The starting design is a 94-residue minibinder of three helices, and it has no reliably predicted position on its target, the ribosome assembly RNA-binding protein YhbY from Pseudomonadota.

Target sequence: MSKKSNQDIRQFRAIGHKLKPVVTVAGNGLTDNVVSEVERALEQHELIKIKLAVGGKEAKTAVTEELCDRTGAEVVQSIGNVILVLRRTAQPDPRLSNLLRVI

Starting binder: GLLERIAERIEAILDRLDEEMDEEMPAAEAGIADPLERLRAAYEVNIRYLRRKRRVLRIAERLGVRVRAGIAEDQERYARQSYADVVARYRERN

The two are predicted to dock like this:
Amino acid sequence: MSKKSNQDIRQFRAIGHKLKPVVTVAGNGLTDNVVSEVERALEQHELIKIKLAVGGKEAKTAVTEELCDRTGAEVVQSIGNVILVLRRTAQPDPRLSNLLRVI
Amino acid sequence: GLLERIAERIEAILDRLDEEMDEEMPAAEAGIADPLERLRAAYEVNIRYLRRKRRVLRIAERLGVRVRAGIAEDQERYARQSYADVVARYRERN
Repeated sequence: MSKKSNQDIRQFRAIGHKLKPVVTVAGNGLTDNVVSEVERALEQHELIKIKLAVGGKEAKTAVTEELCDRTGAEVVQSIGNVILVLRRTAQPDPRLSNLLRVI
Repeated sequence: GLLERIAERIEAILDRLDEEMDEEMPAAEAGIADPLERLRAAYEVNIRYLRRKRRVLRIAERLGVRVRAGIAEDQERYARQSYADVVARYRERN
């Protein structure tokens, strides 16, 4: 089990504050194309924002759970229609990874 | 207050360090054809700037100044481990 501290979570959220959504999940939900887009973004950036342009709160929760289940990402923050998700990679790219570049 | 102004200046310094890294990293990769060597060069720049940010954040901590973001010791360790993996891959190939 991860040993994420409150300080680590605060750091991820602070980095996330500067980020813009890179993927939008729209009315059709988590299509294979959307999941592939999320996978590429997680592999490149490790920490990303996703905009959930889906129905109400229940739909957002269901989409979030399915996304995390399918990609292995974890939710760091959820505010309104945006979630911040994290998945570390084995070989991060310092040109792209938000964990290595953004403060 | 005074602490808030200091915090704003420290955050500006950290932002400028990011900008400098973004400028330096492509220059360090310039003229290198091998993708693995380019990645190694990028990590060397990245680690140098993470160390500079860490020093700035240590100053902030000593002053009791809260900044919105920081490089935890874990981020520098993460970068150094990743660099070691790149170097190992380079040696395995050569």

Every structure, gain, loss and tie described here is computed rather than measured. Each candidate carries mutations in the binder and is compared with the template, the best design up to that point.

The first candidate changes Gln75 to His in helix 3, where no contacts can be assigned. It underperforms in silico. Its placement is also uncertain, so contacts offer no explanation.

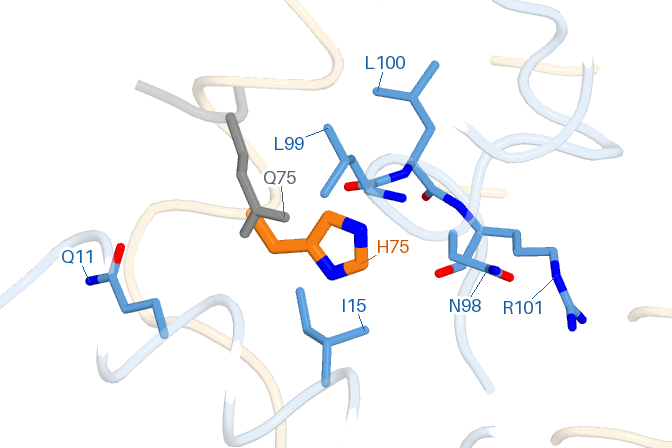
Gln75 to His near target Gln11, Ile15 and Leu99, with the old side chain gray, the new one orange and target residues blue. Each close-up shows one of several predicted models, with close polar atoms joined by dashes; the text counts only contacts that most of the models share.

Met21 to Leu alters a helix 1 residue with no known partner. The mutation is expected to hurt, and the binder still lacks a settled position.

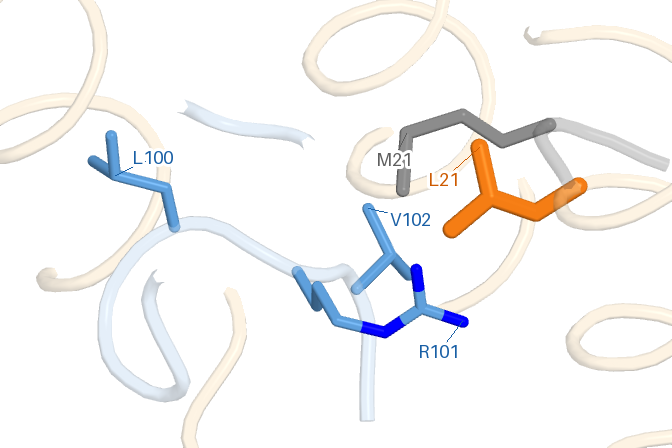
Met21 to Leu beside target Leu100, Arg101 and Val102.

Asn46 to Tyr in helix 2 comes with Ala88 to Glu in helix 3, neither original residue having a defined contact. This candidate is expected to be a weaker binder. No dependable interface emerges to show why.

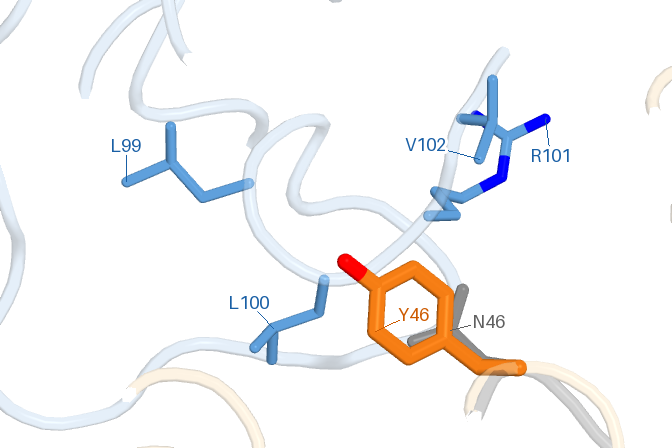
Asn46 to Tyr near target Leu99 through Val102, with the old binder overlaid on the new pose.

Ala79 to Trp enlarges a helix 3 side chain whose partners are likewise unknown. It underperforms in silico, with the docking unresolved.

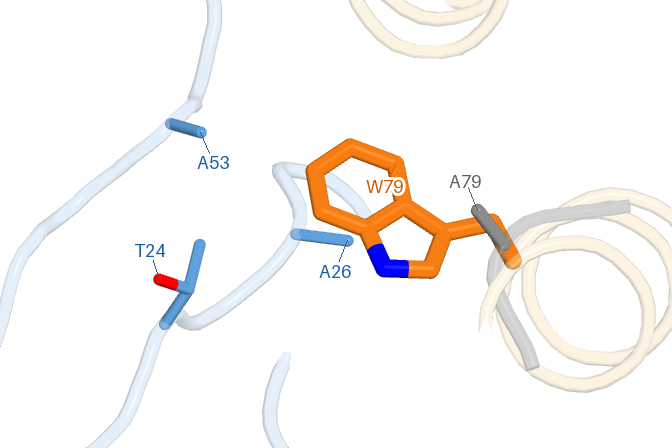
Ala79 to Trp near target Thr24, Ala26 and Ala53, with the old binder overlaid on the new pose.

Gln75 to Ser shortens the still unplaced glutamine. This is expected to hurt, again without a structural explanation, and the starting design remains the template.

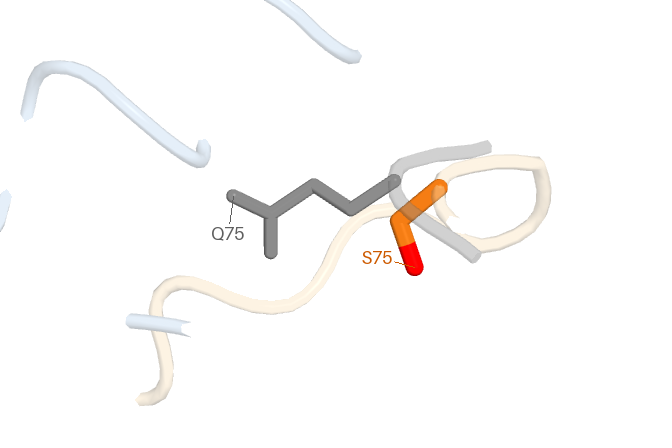
Gln75 to Ser in overlay, with no target residue near enough to draw.

Leu39 to Tyr in helix 2 is paired with Arg68 to Asp in a loop, both at positions without assigned contacts. The candidate outperforms the start by a large margin in silico and becomes the template. The binder now has a defined seat, with Tyr39 against target Gln91, while Asp68 makes no lasting contact. The aromatic ring may offer the target loop a broader surface, and the charge reversal may suit a target rich in basic residues, but their contributions cannot be separated.

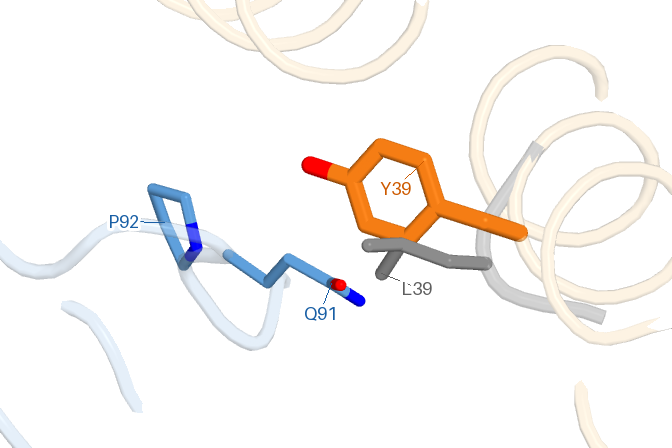
Leu39 to Tyr beside target Gln91 and Pro92, with the old binder overlaid on the new pose.

Ala72 to Ile adds bulk in helix 3, where the alanine grazes target Ile103. A weaker binder is expected, and the alanine stays. The isoleucine finds no stable partner, so it may be awkward to accommodate while offering nothing in return.

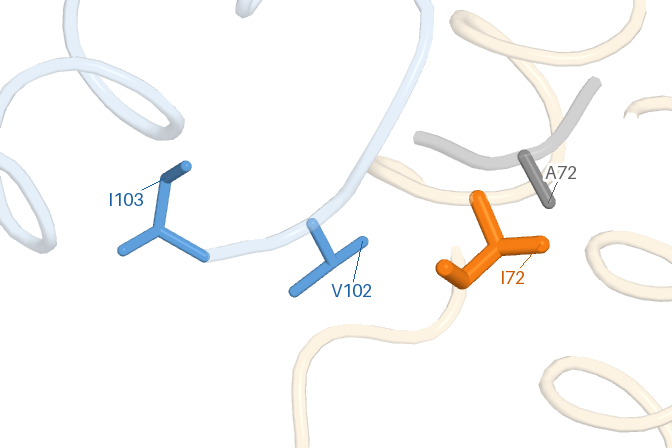
Ala72 to Ile near target Val102 and Ile103.

Pro26 to Ala replaces a helix 1 residue that only brushes target Arg95. The mutation is expected to help and is carried forward. Contact remains just as faint, so the benefit probably lies within the binder: alanine supplies the backbone amide hydrogen that proline lacks and fits a helix more readily.

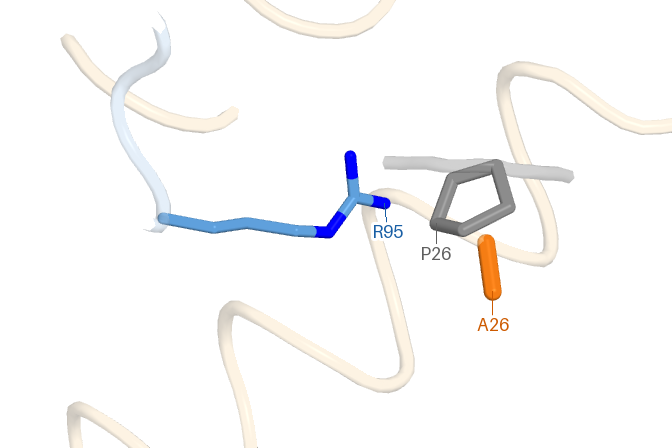
Pro26 to Ala beside target Arg95.

Asp74 to Phe changes a helix 3 residue that rests against target Gln11. This candidate is expected to be a stronger binder and takes over as template. The ring lies against Asp8, Gln11, Phe12, Ile15 and Leu99 of the target, and binder Ile71 now meets target Ala14 and Ile15. Phenylalanine likely suits this largely nonpolar patch because it covers hydrophobic surface, whereas a carboxylate is costly to remove from water.

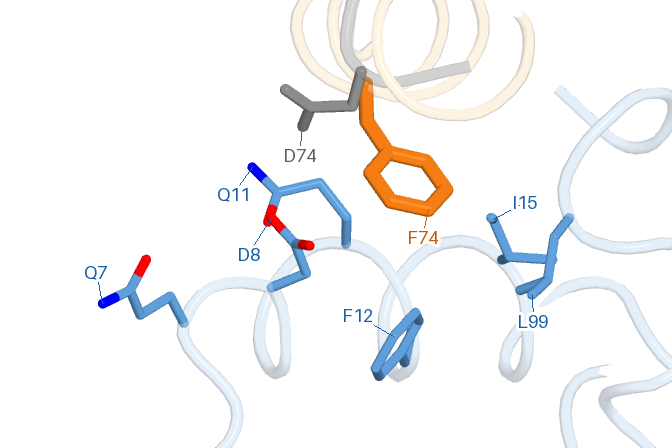
Asp74 to Phe among target Asp8, Gln11, Phe12, Ile15 and Leu99.

The next candidate combines Asp22 to Lys, at a helix 1 salt bridge with target Arg101, and Phe74 to Asp, in the patch just described. It underperforms in silico and is set aside. Lys22 leans on target Arg95 and brings a positive charge close to Arg101, while Asp74 retains only target Gln11. Binder Leu17 and Asp18 gain contacts at the target's C terminus, but binder Lys53 and Leu57 lose target Ile103. Repulsion and lost nonpolar packing may both contribute.

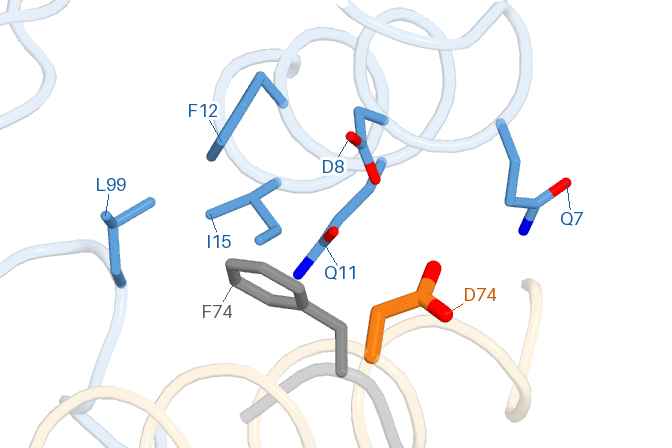
Phe74 to Asp among target Asp8, Gln11, Phe12, Ile15 and Leu99.

Gln75 to His and Arg89 to Ala both fall in helix 3. In the template, Gln75 hydrogen-bonds to the backbone of target Leu99 and Val102 and lies against Leu99 and Leu100, while Arg89 bonds to the backbone of target Ala90. The pair is expected to make little difference and is not kept. Histidine preserves the backbone bonds and additionally reaches target Ile15 and Ile103, whereas Ala89 loses its hold. A gain may offset a loss, or both may be minor.

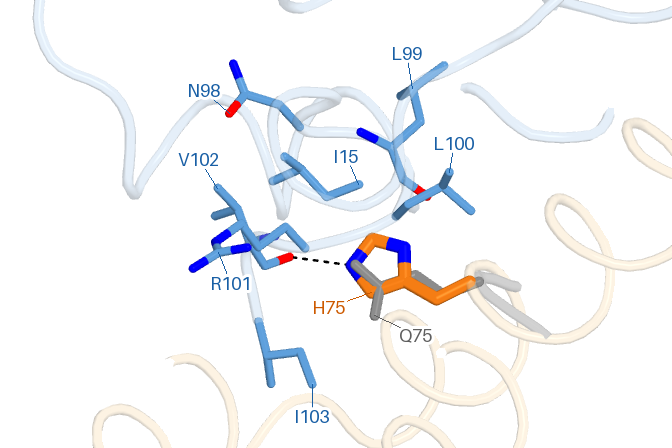
Gln75 to His near target Ile15, Leu99, Leu100, Val102 and Ile103.

Leu14 to Ala trims a helix 1 residue at the fringe of target Ile103. The result is a tie in silico, leaving the template unchanged. Alanine makes the same marginal contact, suggesting that the longer side chain adds little to the interface.

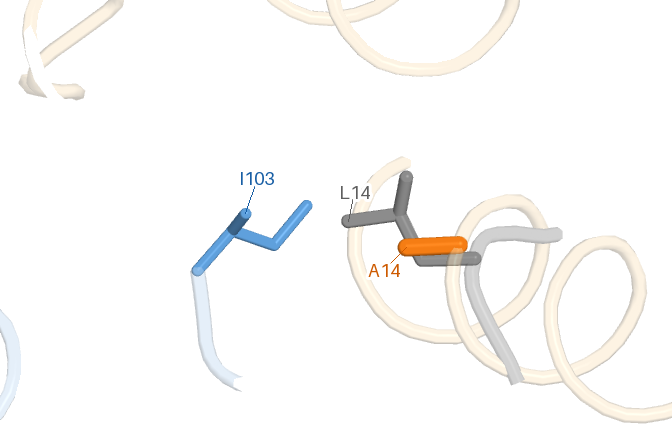
Leu14 to Ala near target Ile103.

Glu29 to Tyr in helix 1 accompanies Tyr39 to Phe. Glu29 forms a salt bridge with target Arg95, and Tyr39 rests on target Gln91 while hydrogen-bonding to the backbone of target Pro92. Together the mutations are expected to hurt greatly, and both are dropped. Tyr29 lies against Arg95 without pairing its charge, and Phe39 touches target Gln91 and Asp93 but has no hydroxyl to donate. Binder Tyr43 takes up the Pro92 bond, while binder Asp18, Val86 and Arg89 lose packing contacts. Changing two polar anchors at once may disturb the fit along this target loop.

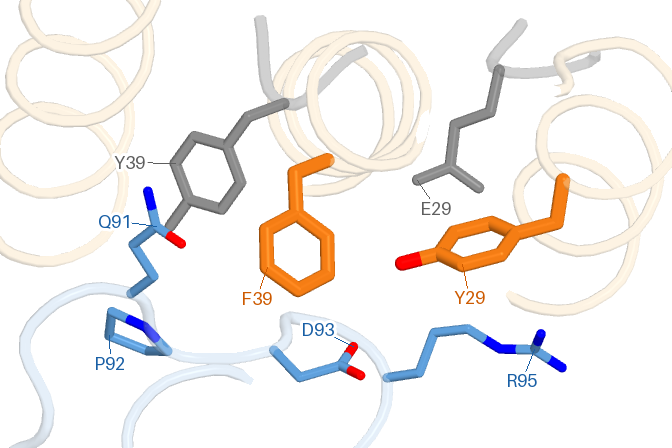
Tyr39 to Phe and Glu29 to Tyr with target Gln91, Pro92, Asp93 and Arg95.

Met25 to Phe alters a helix 1 residue lying across target Pro94 and Arg95. Predicted binding is about the same, so methionine stays. The ring keeps both partners, although binder Asp18 slips off target Arg101. Either sizeable nonpolar side chain appears adequate.

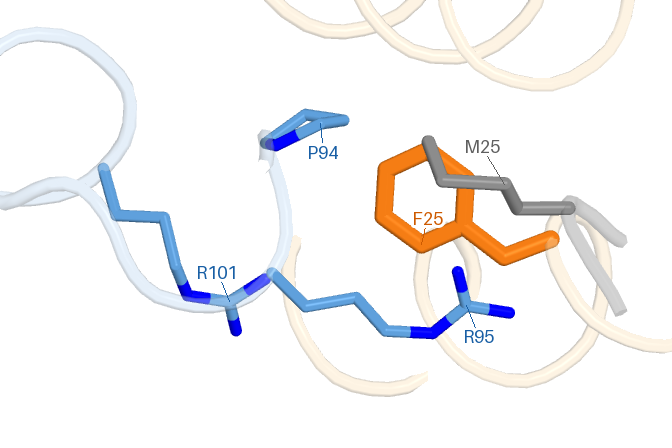
Met25 to Phe with target Pro94, Arg95 and Arg101.

In helix 2, Asn46 to Met and Leu57 to Ile replace residues touching target Pro94 and Ile103, respectively. The candidate roughly matches the template in silico and does not replace it. Both contacts persist, Met46 adds target Leu100, binder Tyr43 engages target Pro92 and Pro94, and binder Asp68 pairs with target Lys18. Packing lost by binder Asp18, Lys53 and Gln75 may cancel these additions.

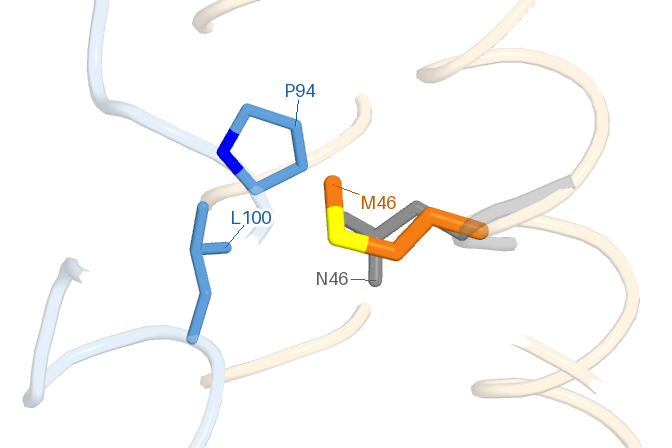
Asn46 to Met beside target Pro94 and Leu100.

Glu29 to Leu puts a nonpolar residue at the salt bridge with target Arg95. The expected effect is neutral, and glutamate is retained. Leucine only skims Arg95, binder Tyr39 loses its bond to target Pro92, and binder Arg89 no longer rests on target Ala90. These interactions therefore seem dispensable. The large decline with Tyr29 and Phe39 may instead reflect the bulk of Tyr29, another consequence of removing the hydroxyl at 39, or the combination.

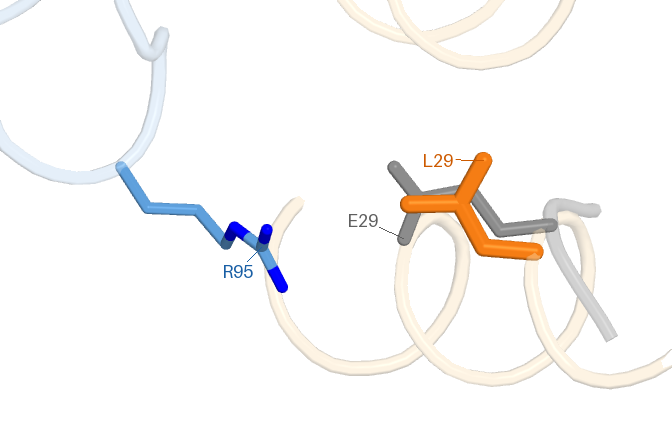
Glu29 to Leu beside target Arg95.

Ala42 to Asp changes a helix 2 residue with no regular target partner, while Gln75 to Leu replaces the amide bonded to the backbone of target Leu99 and Val102. This candidate is expected to be a far weaker binder and is discarded. It can no longer be placed reliably on the target. Leucine's side chain cannot make those hydrogen bonds, and aspartate may unsettle the packing between the binder's helices, so either or both could be responsible.

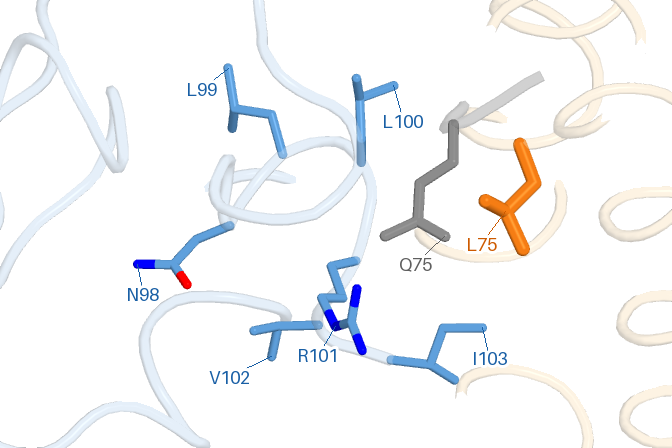
Gln75 to Leu near target Asn98 through Ile103, with the candidate overlaid on the template's pose.

The best design in the series carries Pro26 to Ala, Leu39 to Tyr, Arg68 to Asp and Asp74 to Phe. It far outperforms the start in silico, and its interface is predicted with confidence.

Its sequence is: GLLERIAERIEAILDRLDEEMDEEMAAAEAGIADPLERYRAAYEVNIRYLRRKRRVLRIAERLGVRVDAGIAEFQERYARQSYADVVARYRERN

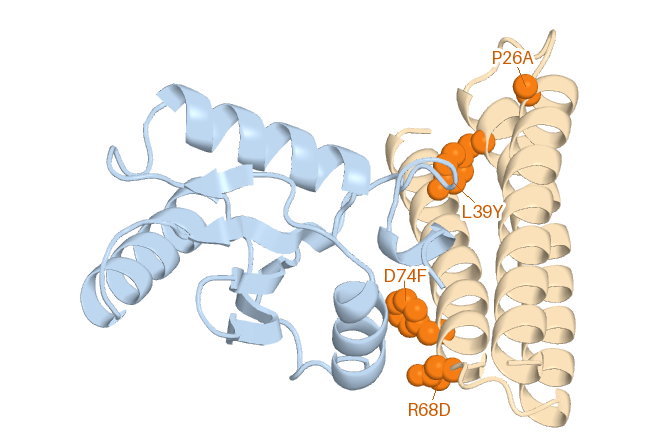
The whole final complex, with the target pale blue, the binder pale orange and side chains that differ from the start as orange spheres.

The predictions favor a binder that follows YhbY's C-terminal stretch while covering the neighboring N-terminal helix. Binder helix 3 carries much of this interface. An aromatic ring at 74 is preferred to an acid against target Phe12, Ile15 and Leu99, with binder Ile71 extending the nonpolar surface. Position 75 appears to suit a side chain that can hydrogen-bond to the target backbone, as glutamine and histidine both do in the docked binder. Binder Arg77 pairs with target Asp8, Tyr78 bonds to target Glu46, and Lys53 bonds to the backbone of target Arg101, though none of these is varied.

Along the target loop from Gln91 to Arg95, the models favor tyrosine at binder position 39, introduced together with the loop aspartate at 68, and prefer alanine to proline at 26. They accept methionine or phenylalanine at 25 and glutamate or leucine at 29, and the best design keeps an acid at 22 opposite target Arg101. They disfavor isoleucine at 72, along with three pairs whose members are not separately resolved: lysine at 22 with aspartate at 74, tyrosine at 29 with phenylalanine at 39, and aspartate at 42 with leucine at 75.